User: The target is a bacterial HEPN domain-containing protein: MIKNPELVVRHWLEQSKEDLLSAKALLNAHRYTWCAFICQQTLEKCLKAIYVKEKKSIPPYIHKLERLCQILEIDLPNDLLESLIEIDKYYIASRYPSYVEKLNIKKLDQAKKLFSKTEEIYQWLIKKLN

The starting minibinder is: HMKYRRAIRTYKRAKRVVNRALTAADKRIEELKKSGDDPAALAKAQAIKATLEMISDILSAKLLKQLRKLNKALRQ

Here is the predicted structure of the unmutated complex.
Amino acid sequence: MIKNPELVVRHWLEQSKEDLLSAKALLNAHRYTWCAFICQQTLEKCLKAIYVKEKKSIPPYIHKLERLCQILEIDLPNDLLESLIEIDKYYIASRYPSYVEKLNIKKLDQAKKLFSKTEEIYQWLIKKLN
Amino acid sequence: HMKYRRAIRTYKRAKRVVNRALTAADKRIEELKKSGDDPAALAKAQAIKATLEMISDILSAKLLKQLRKLNKALRQ
């Protein structure tokens, strides 16, 4: 359905890579909850790139990472799946400010772990595109 | 442990069933929006989708609990 899916895939991947760089910058600036929000966005865009590569059509308006993985029949290893479900919480928080207080990340170690798992999932997903 | 792995497989299977239903609900909602002919049917389809999303979230929470237990046990 998309006339030039390779360009659309590249566009999603470029946006995903920019978000990963932004999440790292937010981590370094001690903006931990915002780092988590952008971690979720990084993975969403990466999954949408995979969707366009496999389906050759516009990705659905779905923001849940777990849902996108199921549509694409992506079976993450259980340790990465745990992290994906945890990262998924930050999509909801970014849209509902009252949830932000419940998910607030105050500790560097917690934010570094979340970012490290995001990088791990990102690299795992990028290999699926090759 | 086998107990955690079996629970994870069970919840993953349940999630697949719910996600197929969510996909069908999304298609139905899209069709009803394009036609514009039946607002009551659209509202019912949206309510069904909302229920399926709630069930999916419950299953995700149950799955996460079992994943945490398994992954903690494997790190020991």

Model: Every structure and effect on binding here is a structure prediction model's presumably reasonable guess, and none is a measurement.

User: The first design combines S60I and R68Y. The binder's Ser60 hydrogen-bonds to the target's Glu66, while Arg68 rests against Glu82, forms a salt bridge with Glu86 and lies near the like-charged Lys89. What happens?

Model: It is predicted to bind far worse, and the model cannot place it reliably. Isoleucine has no hydroxyl and tyrosine no positive charge, so either swap could cost a hold on the target's glutamates. The starting design remains the template, the best so far on which swaps are made.

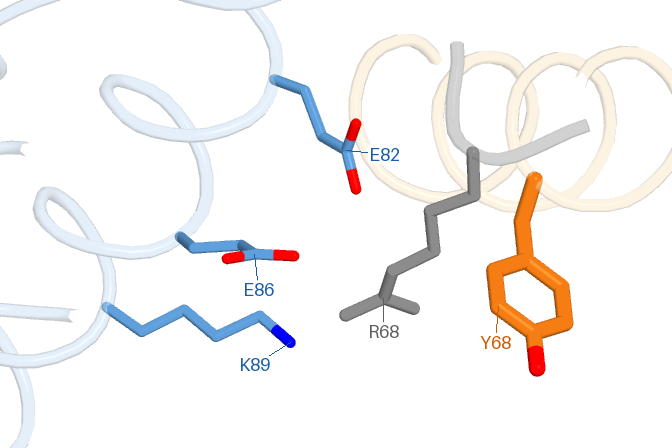
R68Y, laid onto the starting pose near Glu82, Glu86 and Lys89, with the old side chain gray, the new one orange and target residues blue. Only one of the repeated predictions is pictured each time, with dashes for its possible hydrogen bonds; the text counts only contacts that most of the models share.

User: What about N19F? Asn19 hydrogen-bonds to the target's Arg67 and lies against Gln70.

Model: Predicted binding is stronger, and this becomes the template. Phe19 packs against the target's Glu66, Arg67 and Gln70, although the binder's Lys15 stops packing on Glu66. These polar residues have carbon-rich stems, and covering them with a ring probably outweighs the lost hydrogen bond.

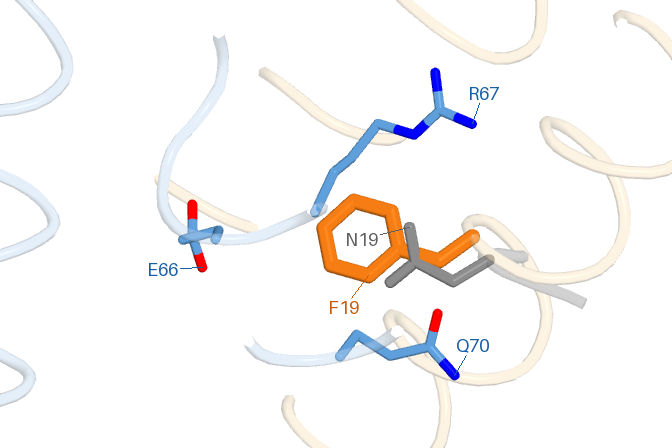
N19F with the target's Glu66, Arg67 and Gln70.

User: Next come I8V and K15Q. Ile8 only grazes the target's Asn78, and Lys15 has a salt bridge with Glu66.

Model: The pair is predicted to be helpful, so both swaps enter the template. Val8 still just grazes Asn78, while Gln15 both hydrogen-bonds to Glu66 and packs against it. The binder's Phe19 and Ser60 gain contacts with the target's Lys64, though its Lys12 loses a salt bridge with Asp75. A closer fit around Glu66 may explain the gain, but neither swap is tested alone.

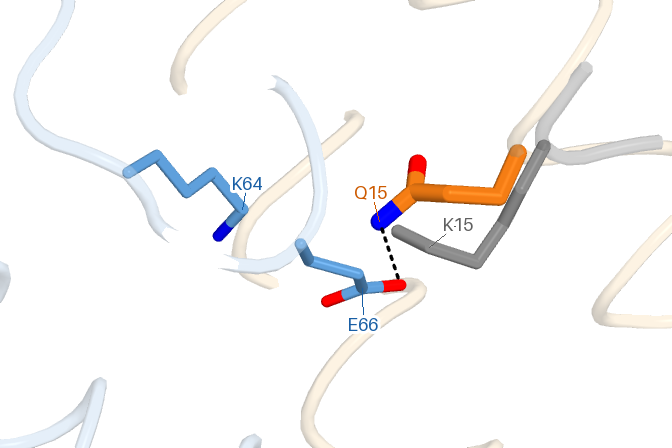
K15Q with the target's Lys64 and Glu66.

User: And Q15Y, replacing that glutamine against the target's Glu66?

Model: By the model, this design is much less likely to bind. Tyr15 packs on Glu66 without the hydrogen bond. The binder's Phe19 and Ser60 lose Lys64, and its Thr23 loses a hydrogen bond to Arg67. The bulky ring probably unsettles the neighboring contacts.

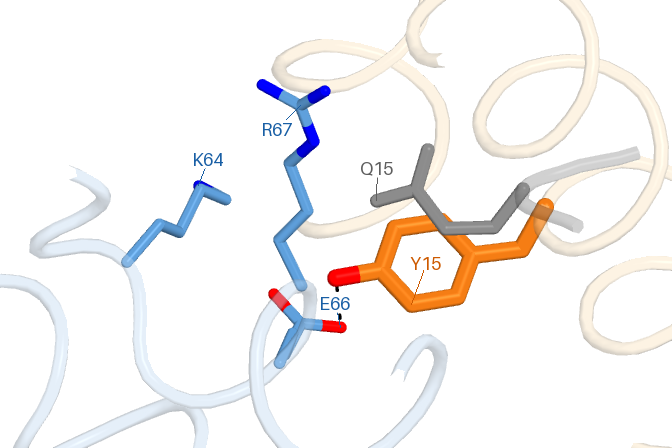
Q15Y with the target's Lys64, Glu66 and Arg67.

User: How does L64W fare? The binder's Leu64 sits against the target's Glu82, Ile85 and Glu86.

Model: It is predicted to be harmless but no improvement, so leucine stays. Trp64 covers the same residues, while the binder's Arg68 loses both its bridge to Glu86 and its unfavorable closeness to Lys89. There seems to be room for a larger hydrophobic group, with no net reward.

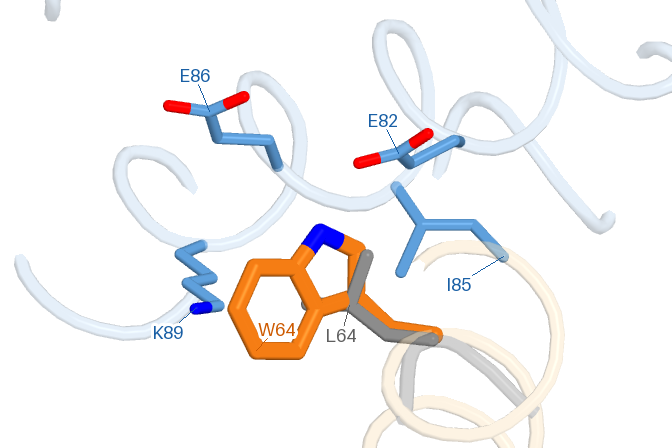
L64W with the target's Glu82, Ile85, Glu86 and Lys89.

User: Now R20H with D57W. Arg20 just brushes the target's Gln70. Asp57 forms salt bridges with Lys64 and Arg95, packs against Ile92 and hydrogen-bonds to Tyr96.

Model: Predicted binding is about the same, and the template stands. His20 remains at the fringe, and Trp57 lies against the target's Lys64, Asp88 and Ile92. Broad packing may make up for the aspartate's lost polar bonds.

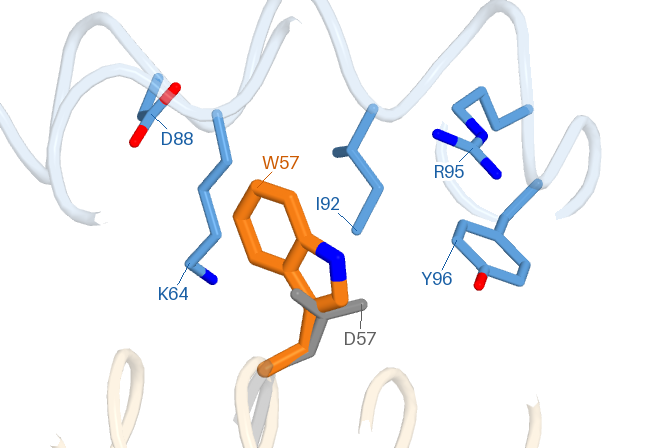
D57W with the target's Lys64, Asp88, Ile92, Arg95 and Tyr96.

User: What do L63R and L70Q do? Leu63 packs against the target's Ile85, and Leu70 hardly reaches Asn78.

Model: Together they are predicted to be very harmful. Arg63 keeps Ile85 and adds a salt bridge to Glu66, while Gln70 stays marginal. The binder's Lys12 and Arg68 gain salt bridges too, but Lys12 loses its bond to Asn78 and Asn71 stops packing on Asp79. Burying a charge beside Ile85 may cost more than the bridges return, though losing either leucine could also loosen the binder's helices.

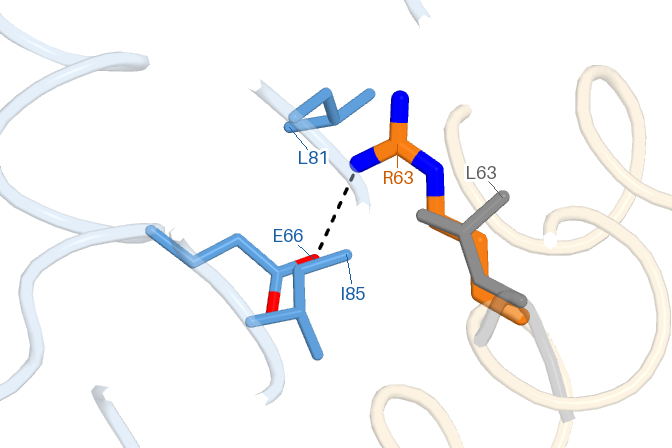
L63R with the target's Glu66, Leu81 and Ile85.

User: Consider T23I and S60N. Thr23 hydrogen-bonds to the target's Arg67, and Ser60 to both Lys64 and Glu66.

Model: This design is predicted to bind much worse. Ile23 only skims Arg67, Gln70 and Ile71, and Asn60 bonds to Glu66 alone. Despite new contacts at the binder's Lys12 and Arg68, Gln15 loses Glu66 and Phe19 loses Lys64. The missing hydrogen bond at 23, crowding at 60, or both could be responsible.

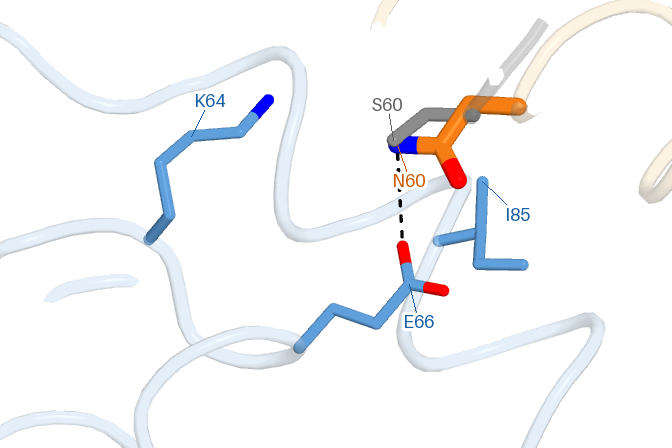
S60N with the target's Lys64, Glu66 and Ile85.

User: What about F19H plus N71A? Phe19 covers the target's Lys64, Glu66, Arg67 and Gln70. Asn71 hydrogen-bonds to Glu82 and the backbone of Asn78, and touches Asp79.

Model: The model makes binding far less likely and docks the binder differently. His19 now bonds to the target's Ser94 backbone, and Ala71 sits against Ser22 and Leu26. Weakening two separate footholds at once may be why the original arrangement gives way.

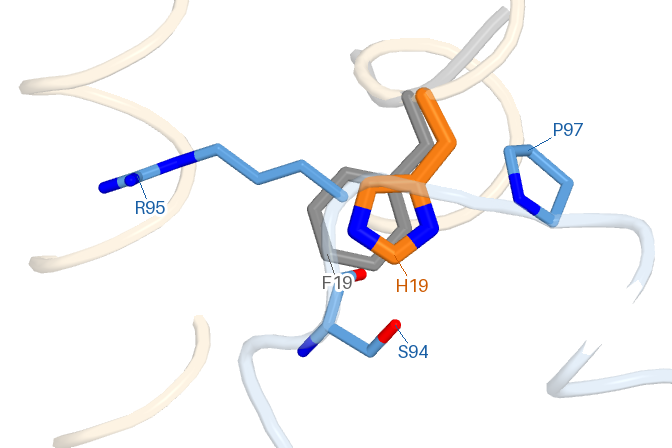
F19H, with the old binder laid onto the new pose, near the target's Ser94, Arg95 and Pro97.

User: And K12N alone? Lys12 hydrogen-bonds to the target's Asn78.

Model: Predicted binding is far weaker, with no trustworthy placement of the binder. Asparagine may be too short to reach Asn78, and it removes a positive charge near the target's Asp75. That single hydrogen bond hardly explains so large an effect.

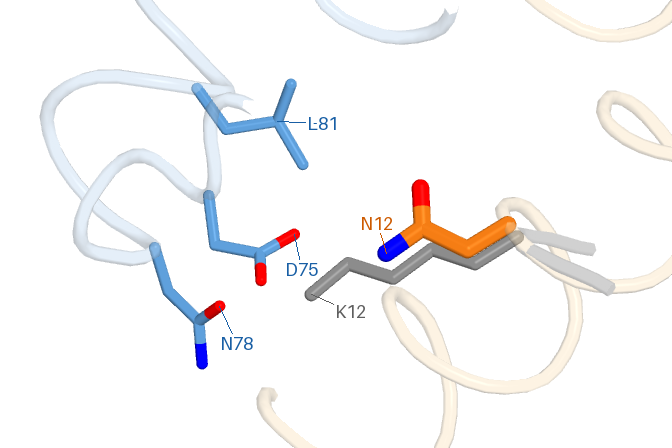
K12N with the target's Asp75, Asn78 and Leu81.

User: Next are S56W and R68K. Ser56 makes only slight contact with the target's Lys64. Arg68 lies against Glu82 and bridges to Glu86, near Lys89.

Model: These are predicted to be strongly harmful. Lys68 reproduces the arginine's contacts. Trp56 lands on the target's Glu66, Arg67 and Gln70, while the binder's Phe19 shifts toward Ile71, losing Lys64 and Glu66, and Gln15 stops packing on Glu66. The two rings probably compete for one surface, though the swaps are not separated.

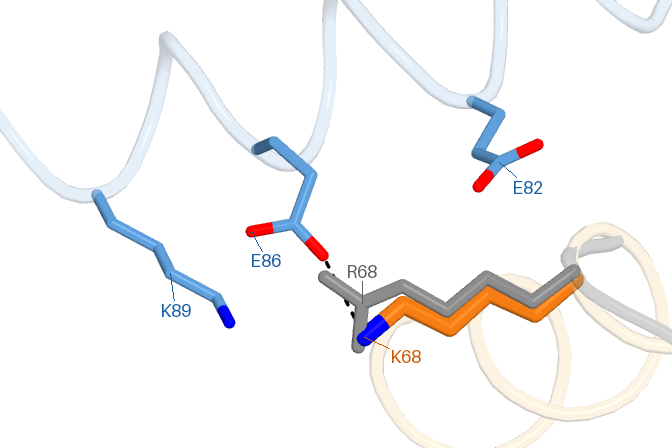
R68K with the target's Glu82, Glu86 and Lys89.

User: What if that serine by the target's Lys64 changes alone, as S56K?

Model: It is predicted to bind far worse. Lys56 finds no lasting partner, and the binder loses Gln15's packing on Glu66, Phe19's on Lys64 and Thr23's bond to Arg67. Repulsion from Lys64 is plausible, but together with the tryptophan design this suggests that position 56 needs to stay small.

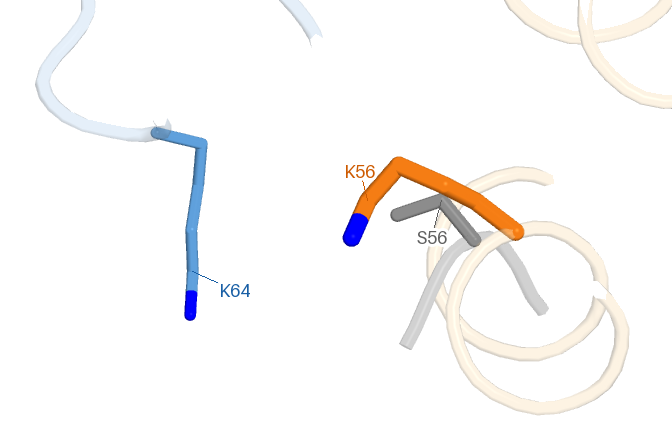
S56K with the target's Lys64.

User: How about Q15N and L67V? Gln15 bonds to and packs on the target's Glu66, and Leu67 nestles against Asn78, Leu81 and Glu82.

Model: Predicted binding is weaker. Asn15 keeps the hydrogen bond but not the packing, and Val67 no longer reaches Leu81. New polar bonds from the binder's Ser56 to Lys64 and Arg68 to Glu82 do not appear to compensate. Each side chain is a carbon shorter, so either may leave a gap.

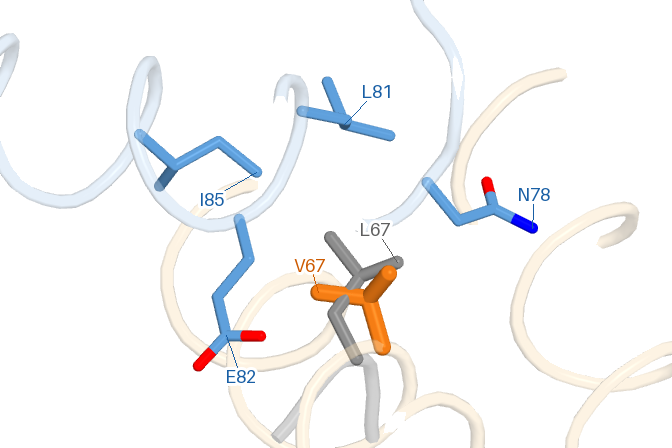
L67V with the target's Asn78, Leu81, Glu82 and Ile85.

User: Now N71S. Asn71 contacts the target's Asn78 backbone, Asp79 and Glu82.

Model: The design is about as likely to bind, by the model, and is not carried forward. Ser71 retains only the hydrogen bond to Glu82. That may be all this position needs, and it is a bond the earlier alanine cannot make.

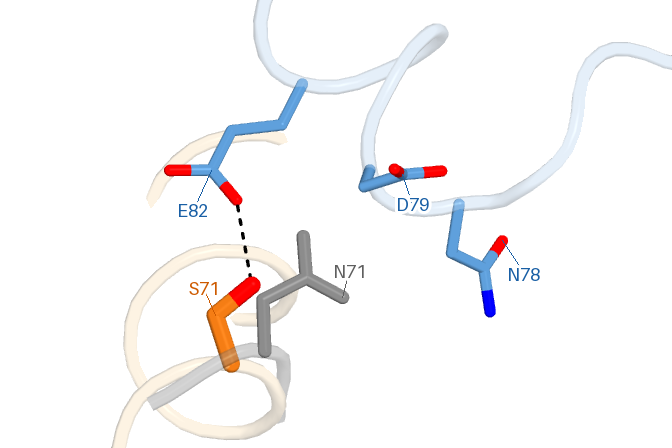
N71S with the target's Asn78, Asp79 and Glu82.

User: What does T23N do, given Thr23's hydrogen bond to the target's Arg67?

Model: It is predicted to be neutral, so threonine stays. Asn23 bonds to Arg67 and Gln70 and packs against Ile71, and the binder's Leu22 backbone also bonds to Arg67. The additions bring no evident gain, perhaps because exposed polar groups already bond well with water.

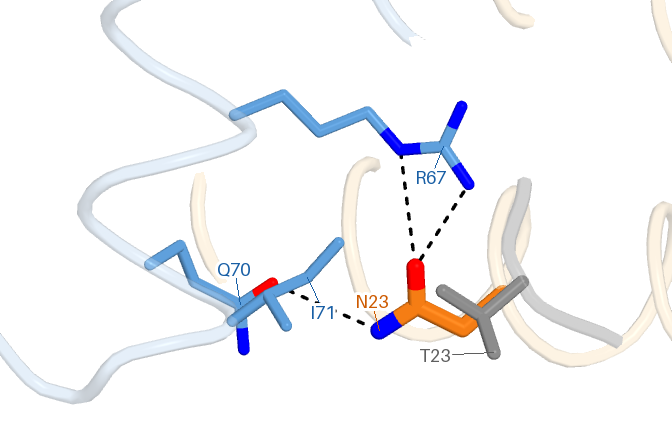
T23N with the target's Arg67, Gln70 and Ile71.

User: And D26I? Asp26 forms a salt bridge with the target's Arg67.

Model: The swap is predicted to be very harmful. Ile26 scarcely meets Arg67, so the arginine probably loses its charged partner with almost no packing in return.

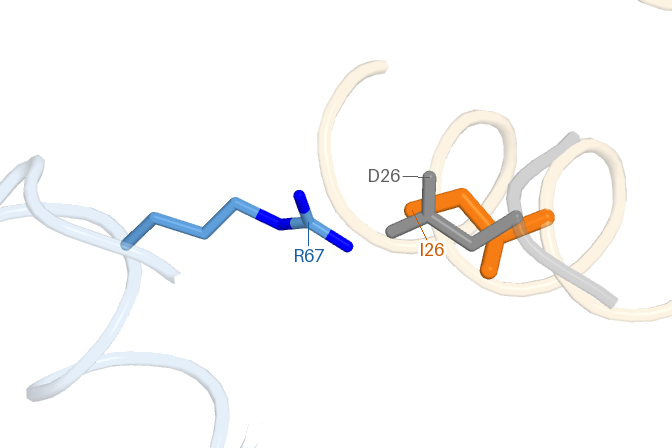
D26I with the target's Arg67.

User: Which design is best overall?

Model: It is the template carrying I8V, K15Q and N19F, which is predicted to bind far better than the start, with a confidently modelled interface.

Its sequence is: HMKYRRAVRTYKRAQRVVFRALTAADKRIEELKKSGDDPAALAKAQAIKATLEMISDILSAKLLKQLRKLNKALRQ

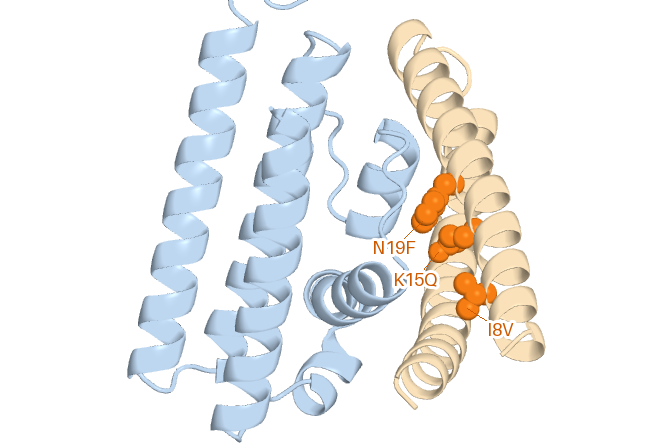
The final complex, with the target pale blue, the binder pale orange and side chains that differ from the start as orange spheres.

User: What does this target want from a binder?

Model: On the binder's first helix, the predictions favor phenylalanine at 19, spread over the target's Lys64, Glu66, Arg67 and Gln70. The clearest supporting positions are lysine at 12 for Asn78 and aspartate at 26 for Arg67. Glutamine at 15 suits Glu66, and threonine or asparagine at 23 suits Arg67.

On the second helix, they favor small serines at 56 and 60, leucines at 63 and 67 against the target's Ile85 and Leu81, and a positive residue at 68 facing Glu86. Apart from 56, that evidence comes from paired swaps and is less certain. There is more freedom at 57 (aspartate or tryptophan), 64 (leucine or tryptophan) and 71 (asparagine or serine).

They argue against a bulky ring at 15, large side chains at 56, asparagine in place of Lys12 and removing the charge at 26. Extra polar bonds alone do not reliably improve predicted binding, while the most favored design fits closely around the target's Lys64, Glu66 and Arg67.